The surface covered here is a patch of strands and neighbouring loops on a DUF4468 domain-containing protein from Flavobacteriaceae, where aromatic side chains lie among charged ones. A 70-residue minibinder meets it with its first and third helices. Every structure and effect described is computed by a predictive model, and none is measured.

The target sequence is: MTRTLNIFLILFLISNSILAQNNDSLTQDIRLKYNNIRTNLGTLDSTKIDIWGESAEGGIATAFYNRSNLKLIQVVWFGETGKKMIEYYFYNDKLIFAFEQAFKYNRPIYWTKKDSIEMLDDDEVFDPQKTEITENRYYFNNENLYLWLDNEKKEKDVTTATNSEVGNRLVTHCRKIIDELKK

The binder starts as: STEELFYDMLYFFRNRGKRLAEERGIDVTEFDAFLDGLEESFNENDASDEDVSRMAAAARAFLEYVEAAQ

Backbone model:
């Protein structure tokens, strides 16, 4: 119930403002599909797989289905200095929206006062209330990235080669997880 | 929440152990058993965030011991 985990409220407020200025009908449609999936999440069947070889720390992917229809893949990577979460949302077997949260810890999760005194000559310990959260929102049309909102809810230029490739990597990544789920 | 913090810590150490076993051939059987004990203790007790931090420190210390024994 903390303010840092209220992703629905933040997404909703930003989507309303930006949709009024840009490509309102497509983004609004994606928002409705996203909200429907989130509202019904507790009713979806789920399966988990371990993710190896794609990140240094390893992680878990959880796929959510309505019957045989894939609706959401939640991915979490667990690290010493943080964790990273990505949610991939689907409609008609296509990626429509991705939400990324990067959590940066103030100290490693196992860090104690003794560690700080010995290593850093201070008394700072791991404190979950000091975790920094960075968010990115990616909207797709026919699995092509067309809107990217950064942590400050500002649009990034998705037509550059670098930023367009971010969209391609997200599509490729969720497809790889889908292939792993079939094994 | 304290439960979320505990499982973030637990999964981090499970994954660290799996990586050490796969990449360096380290025997993590006793470490995995230690983590199982932490999970049991967490579920049987009303743990605080500070208790979870102590569990994380203990898990780190155990894994360092296991690593050094190789």
């Amino acid at each position: 119930m903390t303010r840092t985990l209220n992703i629905f409220l933040i997404l909703f407020l930003i989507s309303n403002s930006i949709l009024a200025q840009n490509n309102d009908s497509l983004t609004q449609d994606i928002r409705l599909k996203y909200n429907n999936i989130r509202t019904n999440l507790g009713t979806l069947d789920s399966t988990k797989i371990d993710i190896w070889g794609e990140s240094a720390e390893g992680g878990i992917a959880t796929a959510f289905y309505n019957r045989s229809n894939l609706k959401l893949i939640q991915v979490v990577w667990f690290g010493e200095t943080g964790k990273k979460m990505i949610e991939y949302y689907f409609y008609n077997d296509k990626l429509i929206f991705a939400f990324e949260q990067a959590f940066k810890y103030n100290r490693p999760i196992y860090w104690t006062k003794k560690d700080s005194i010995e290593m850093l000559d201070d008394d700072e310990v791991f404190d979950p209330q000091k975790t920094e959260i960075t968010e990115n929102r990616y909207y797709f049309n026919n699995e092509n990235l067309y809107l990217w909102l950064d942590n400050e809810k500002k649009e990034k230029d998705v037509t550059t080669a670098t930023n367009s490739e971010v969209g391609n990597r997200l599509v490729t990544h969720c497809r790889k997880i889908i292939d792993e789920l079939k094994k | 929440s304290t439960e979320e913090l505990f499982y973030d810590m637990l999964y981090f150490f499970r994954n660290r152990g799996k990586r050490l076993a796969e990449e360096r051939g380290i025997d993590v059987t006793e470490f995995d058993a230690f983590l199982d004990g932490l999970e049991e203790s967490f579920n049987e007790n009303d743990a605080s965030d500070e208790d979870v931090s102590r569990m994380a420190a203990a898990a780190r210390a155990f894994l360092e011991y296991v690593e050094a024994a190789q």

Each round makes one substitution in the parent, meaning the best design so far, and compares the variant with it.

Is the R60E variant predicted to be worse at binding the target than the parent? No, it is about equivalent. In helix 3 of the binder, R60 rests against the target's Y110 and forms a salt bridge with the target's D115. Glutamate gives up the bridge but still lies against Y110. Since reversing the charge makes so little difference, the bridge probably contributes little. The starting design remains the parent.

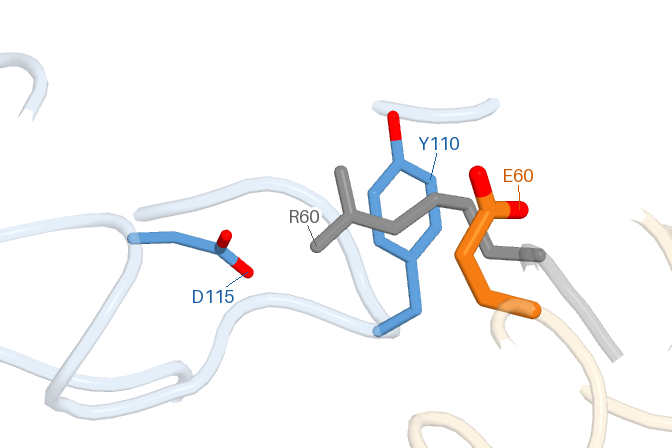
R60E is shown beside the target's Y110 and D115, with the old side chain in gray, the new one in orange and target residues in blue. Throughout, dashed lines are the polar contacts of just the one model drawn; only those that persist from model to model count as bonds in the text.

Would the R16N variant be expected to bind less well than the parent? Yes, less well. The binder's R16, in helix 1, pairs with E80 on a target loop. Asparagine is shorter and uncharged, so it cannot form that salt bridge. Losing the arginine's reach or charge may be the cause, but the variant's placement on the target is too uncertain to tell. R16 stays.

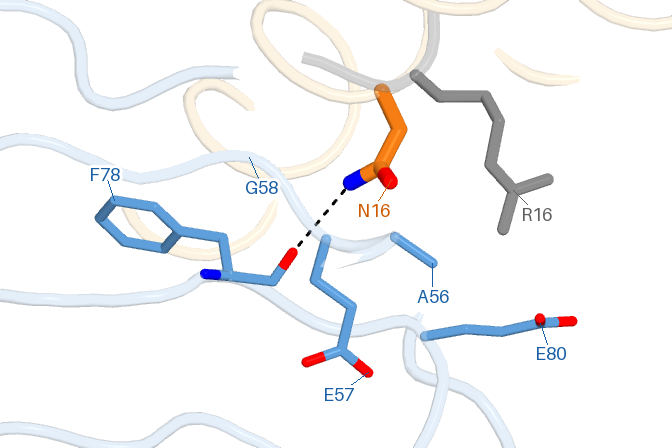
R16N is shown with the target's A56, E57, G58, F78 and E80.

Is the predicted binding of the Y11L variant stronger or weaker? Weaker. Y11, in the binder's helix 1, lies against I60 and F78 on the target's strands. Leucine is also hydrophobic, but it lacks the length and flat face of tyrosine, which may be needed to cover these side chains. The model finds no reliable arrangement for this complex, so that reading is tentative. The parent keeps Y11.

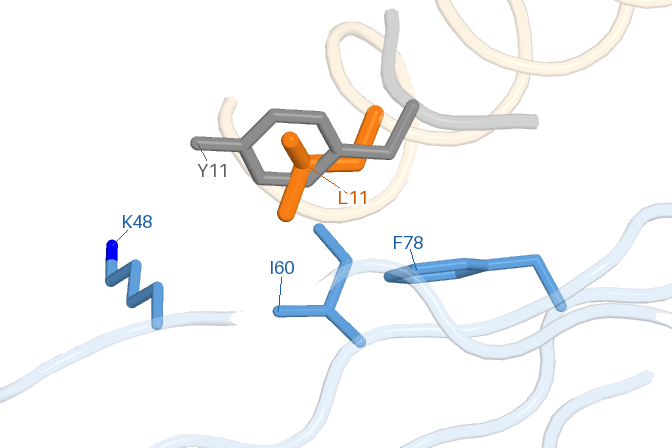
Y11L is shown with the target's K48, I60 and F78.

How does R60F change the predicted affinity for the target? It probably leaves it unchanged. Like glutamate before it, phenylalanine at this binder position keeps the contact with the target's Y110 and loses the bridge to D115. Positive, negative and aromatic side chains all fare alike, which suggests that the position asks for no particular chemistry. The substitution is not kept.

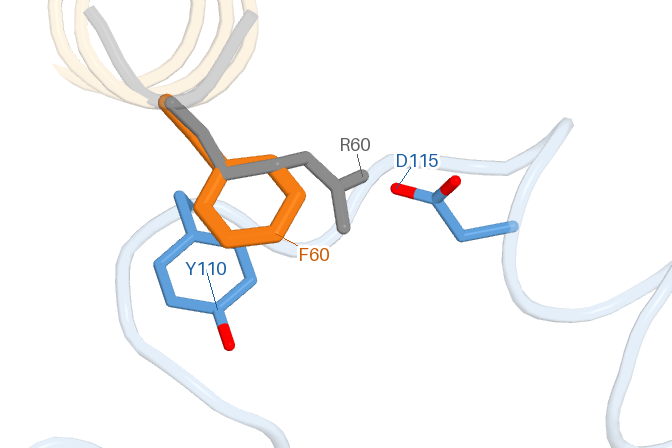
R60F is shown with the target's Y110 and D115.

Is the A57Y variant modelled as a worse binder than the parent? No, the two are about level. The binder's A57, in helix 3, only grazes the target's Y110 and T112. The much larger tyrosine settles against T112, but covering a small, partly polar loop residue seems to bring little reward. A new contact does not always make a better design, and the parent is unchanged.

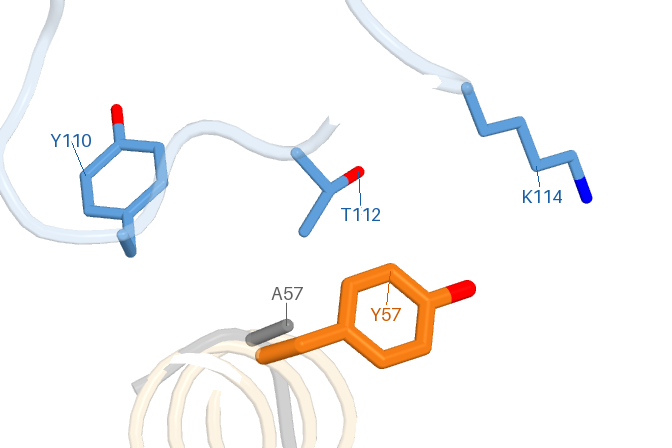
A57Y is shown with the target's Y110, T112 and K114.

Would the E4K variant bind less well than the parent in the model? No, about as well. Near the start of helix 1, the binder's E4 forms a salt bridge with the target's K83. Lysine makes no lasting contact with the target, while the binder's F12 picks up one with the target's I109. The bridge may be dispensable, perhaps because the binder's D8 also pairs with K83, or the new contact may offset its loss. E4 is retained.

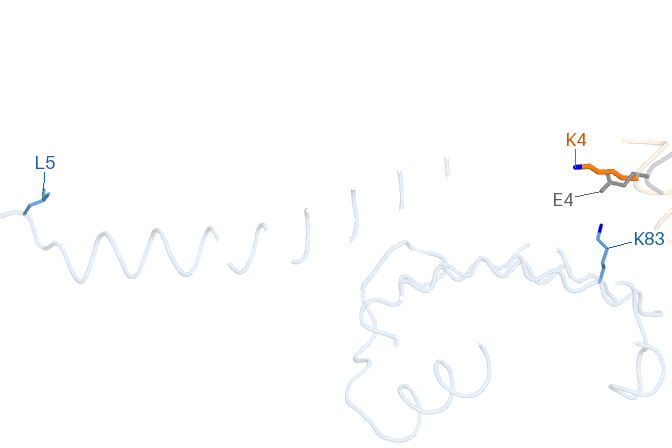
E4K is shown with the target's L5 and K83.

For the N15F variant, is computed binding stronger or weaker? Much stronger. N15, in the binder's helix 1, touches only the target's E57. Phenylalanine instead lies across the target's D50, W52, G58, G59, I60 and F78, and the binder's F12 gains contact with I109.

Glycines have no side chains, so G58 and G59 leave room for a ring to approach the strand's backbone, with hydrophobic neighbours around it. Filling that space and shielding it from water likely explains the gain. The N15F variant becomes the parent.

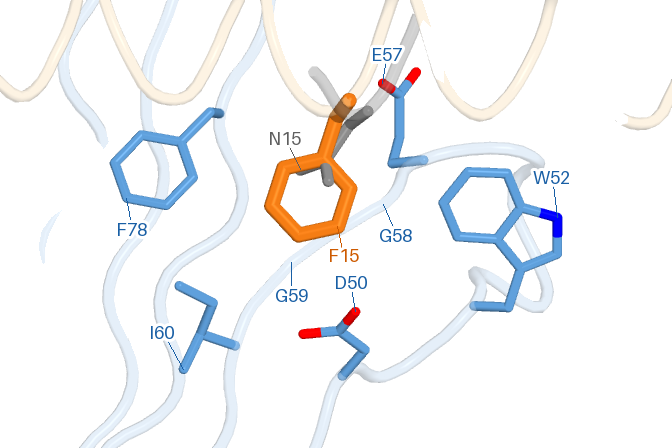
N15F is shown with the target's D50, W52, E57, G58, G59, I60 and F78.

What does E4F do to the expected affinity? It probably lowers it sharply. In this parent the binder's E4 hardly reaches the target's K83, yet with phenylalanine there the complex can no longer be modelled with confidence. The contacts do not explain this. Lysine was tolerated in the earlier parent, so the position may simply suit a polar side chain better than a bulky hydrophobic one. The substitution is dropped.

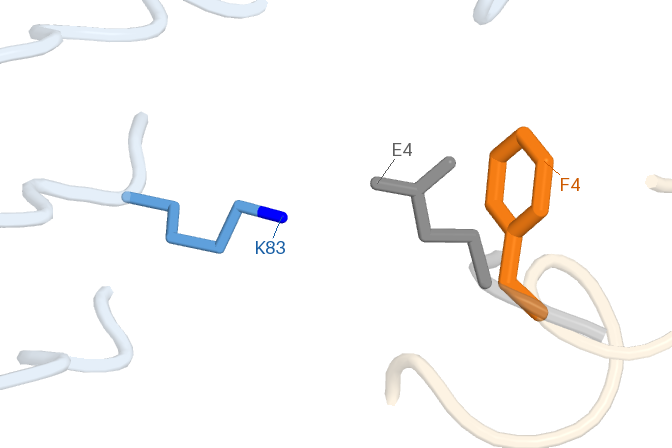
E4F is shown near the target's K83, with the variant laid onto the earlier design's pose.

Is the F15S variant predicted to bind worse than the parent? Yes, far worse. Serine at this helix 1 position makes a hydrogen bond to the backbone of the target's E57, but abandons the whole patch around W52, I60 and F78. The binder's F12 also loses touch with the target's I109. Asparagine and serine both fall well short of phenylalanine, supporting the idea that this site rewards a large nonpolar surface more than a polar contact. F15 stays.

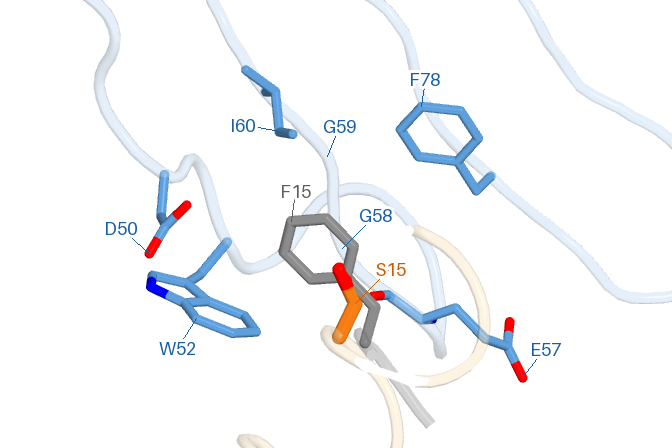
F15S is shown with the target's D50, W52, E57, G58, G59, I60 and F78.

Would the R19F variant be expected to bind less well than the parent? No, it should bind better. One helical turn beyond F15, the binder's R19 lies against the target's W52 and A56 and donates a hydrogen bond to the backbone of A56. Phenylalanine keeps the packing without the hydrogen bond. A rigid, nonpolar ring plausibly suits the tryptophan and alanine better than a flexible, charged chain does.

The salt bridge from the binder's R16 to the target's E80 also disappears, so that bridge alone may not account for the R16N result. The new parent carries N15F+R19F.

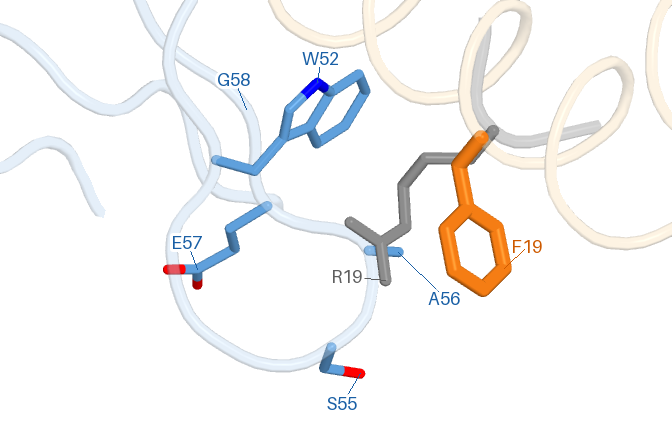
R19F is shown with the target's W52, S55, A56, E57 and G58.

Does the F12I variant come out stronger or weaker in predicted binding? Much weaker. The binder's F12, in helix 1, spans from the target's F78, G79 and E80 to the loop bearing I109 and Y110. Isoleucine holds the first group but no longer reaches that loop.

Other contacts shift too. The binder's F13 leaves the target's Y110, and its F15 leaves D50 and G59. In exchange, the binder's L5 meets I109, its D8 meets F78, and its Y11 hydrogen bonds to the backbone of G59. The pattern suggests that the ring at position 12 helps seat the whole helix, and the parent keeps it.

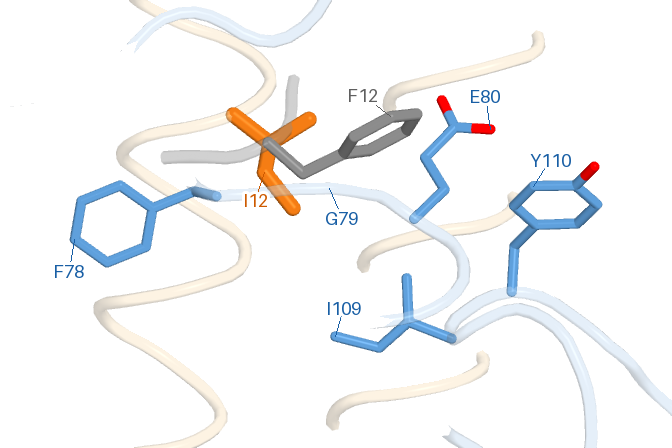
F12I is shown with the target's F78, G79, E80, I109 and Y110.

How does A56S affect the modelled affinity? It probably leaves it about the same. The binder's own A56, in helix 3, sits against the target's Y110, whereas the slightly larger, more polar serine only brushes I109 and Y110. The bridge between the binder's R16 and the target's E80 returns. Either both changes are minor or they cancel, and the parent stands.

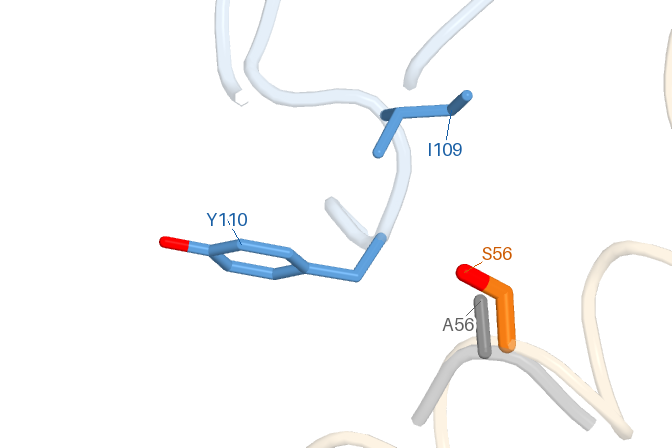
The binder's A56S substitution is shown with the target's I109 and Y110.

Is the F12R variant a poorer binder than the parent, as computed? Yes, far poorer. Arginine has the length that isoleucine lacks, and might seem a good partner for the target's E80, but the model yields no trustworthy complex. Charge is probably a poor fit for a site bordered by the target's F78, I109 and Y110. Taken with F12I, this suggests that binder position 12 needs both reach and a broad nonpolar face. F12 remains.

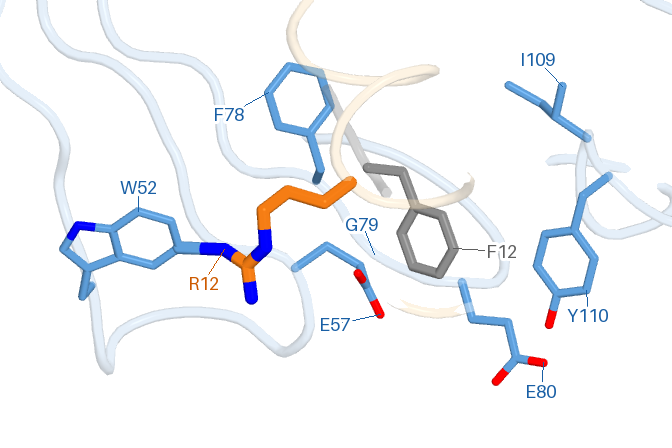
F12R is shown with the target's W52, E57, F78, G79, E80, I109 and Y110.

Would the E22K variant be predicted to bind less well than the parent? No, about as well. The binder's E22 lies further along helix 1, at the rim of the interface, and only skims the target's W52. Lysine does the same. With so little contact, the sign of the charge apparently matters little, and the substitution is not carried forward.

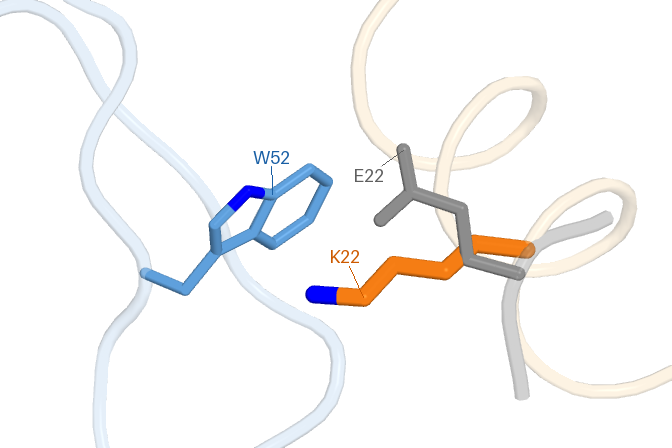
E22K is shown with the target's W52.

Is the expected binding of the L5Y variant stronger or weaker? Stronger. In the parent, L5 near the start of the binder's helix 1 contacts only the target's F126. Tyrosine keeps that contact and extends to the target's I109 and P128. Aromatic rings often pack well against proline, and the wider cover of this nonpolar patch is the likely source of the gain. L5Y is kept.

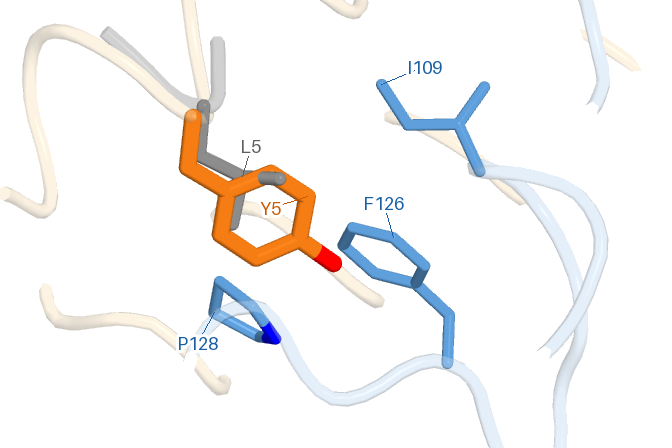
L5Y is shown with the target's I109, F126 and P128.

The best design overall carries L5Y+N15F+R19F. It is predicted to bind far better than the starting design, and its interface is modelled with confidence.

Its sequence is: STEEYFYDMLYFFRFRGKFLAEERGIDVTEFDAFLDGLEESFNENDASDEDVSRMAAAARAFLEYVEAAQ

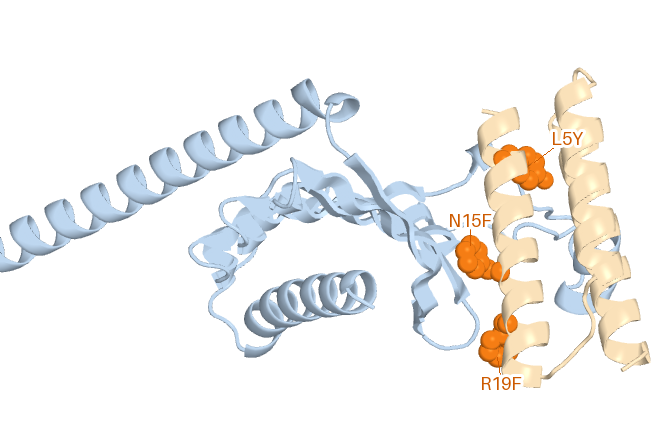
The final complex is shown with the target in pale blue, the binder in pale orange and the side chains that differ from the start as orange spheres.

For this target, the predictions favor a row of aromatic side chains along the binder's helix 1. At its centre, F15 covers the target's G58 and G59 amid W52, I60 and F78, while F12 links the target's F78 to I109 and Y110. The binder's Y11 adds packing on I60 and F78. At the ends of the row, Y5 meets the target's I109, F126 and P128, and F19 meets W52 and A56. The binder's M9, F13, D8 and K18 also contact the target, but their importance is untested.

The predictions argue against small polar residues at binder position 15, isoleucine or arginine at 12, leucine at 11 and asparagine in place of R16. They also disfavor phenylalanine at position 4, so rings do not help everywhere. Charge reversals at binder positions 4, 22 and 60, and the substitutions tried at 56 and 57, make little computed difference. The predicted gains come from fitting rings onto the nonpolar patches that helix 1 faces.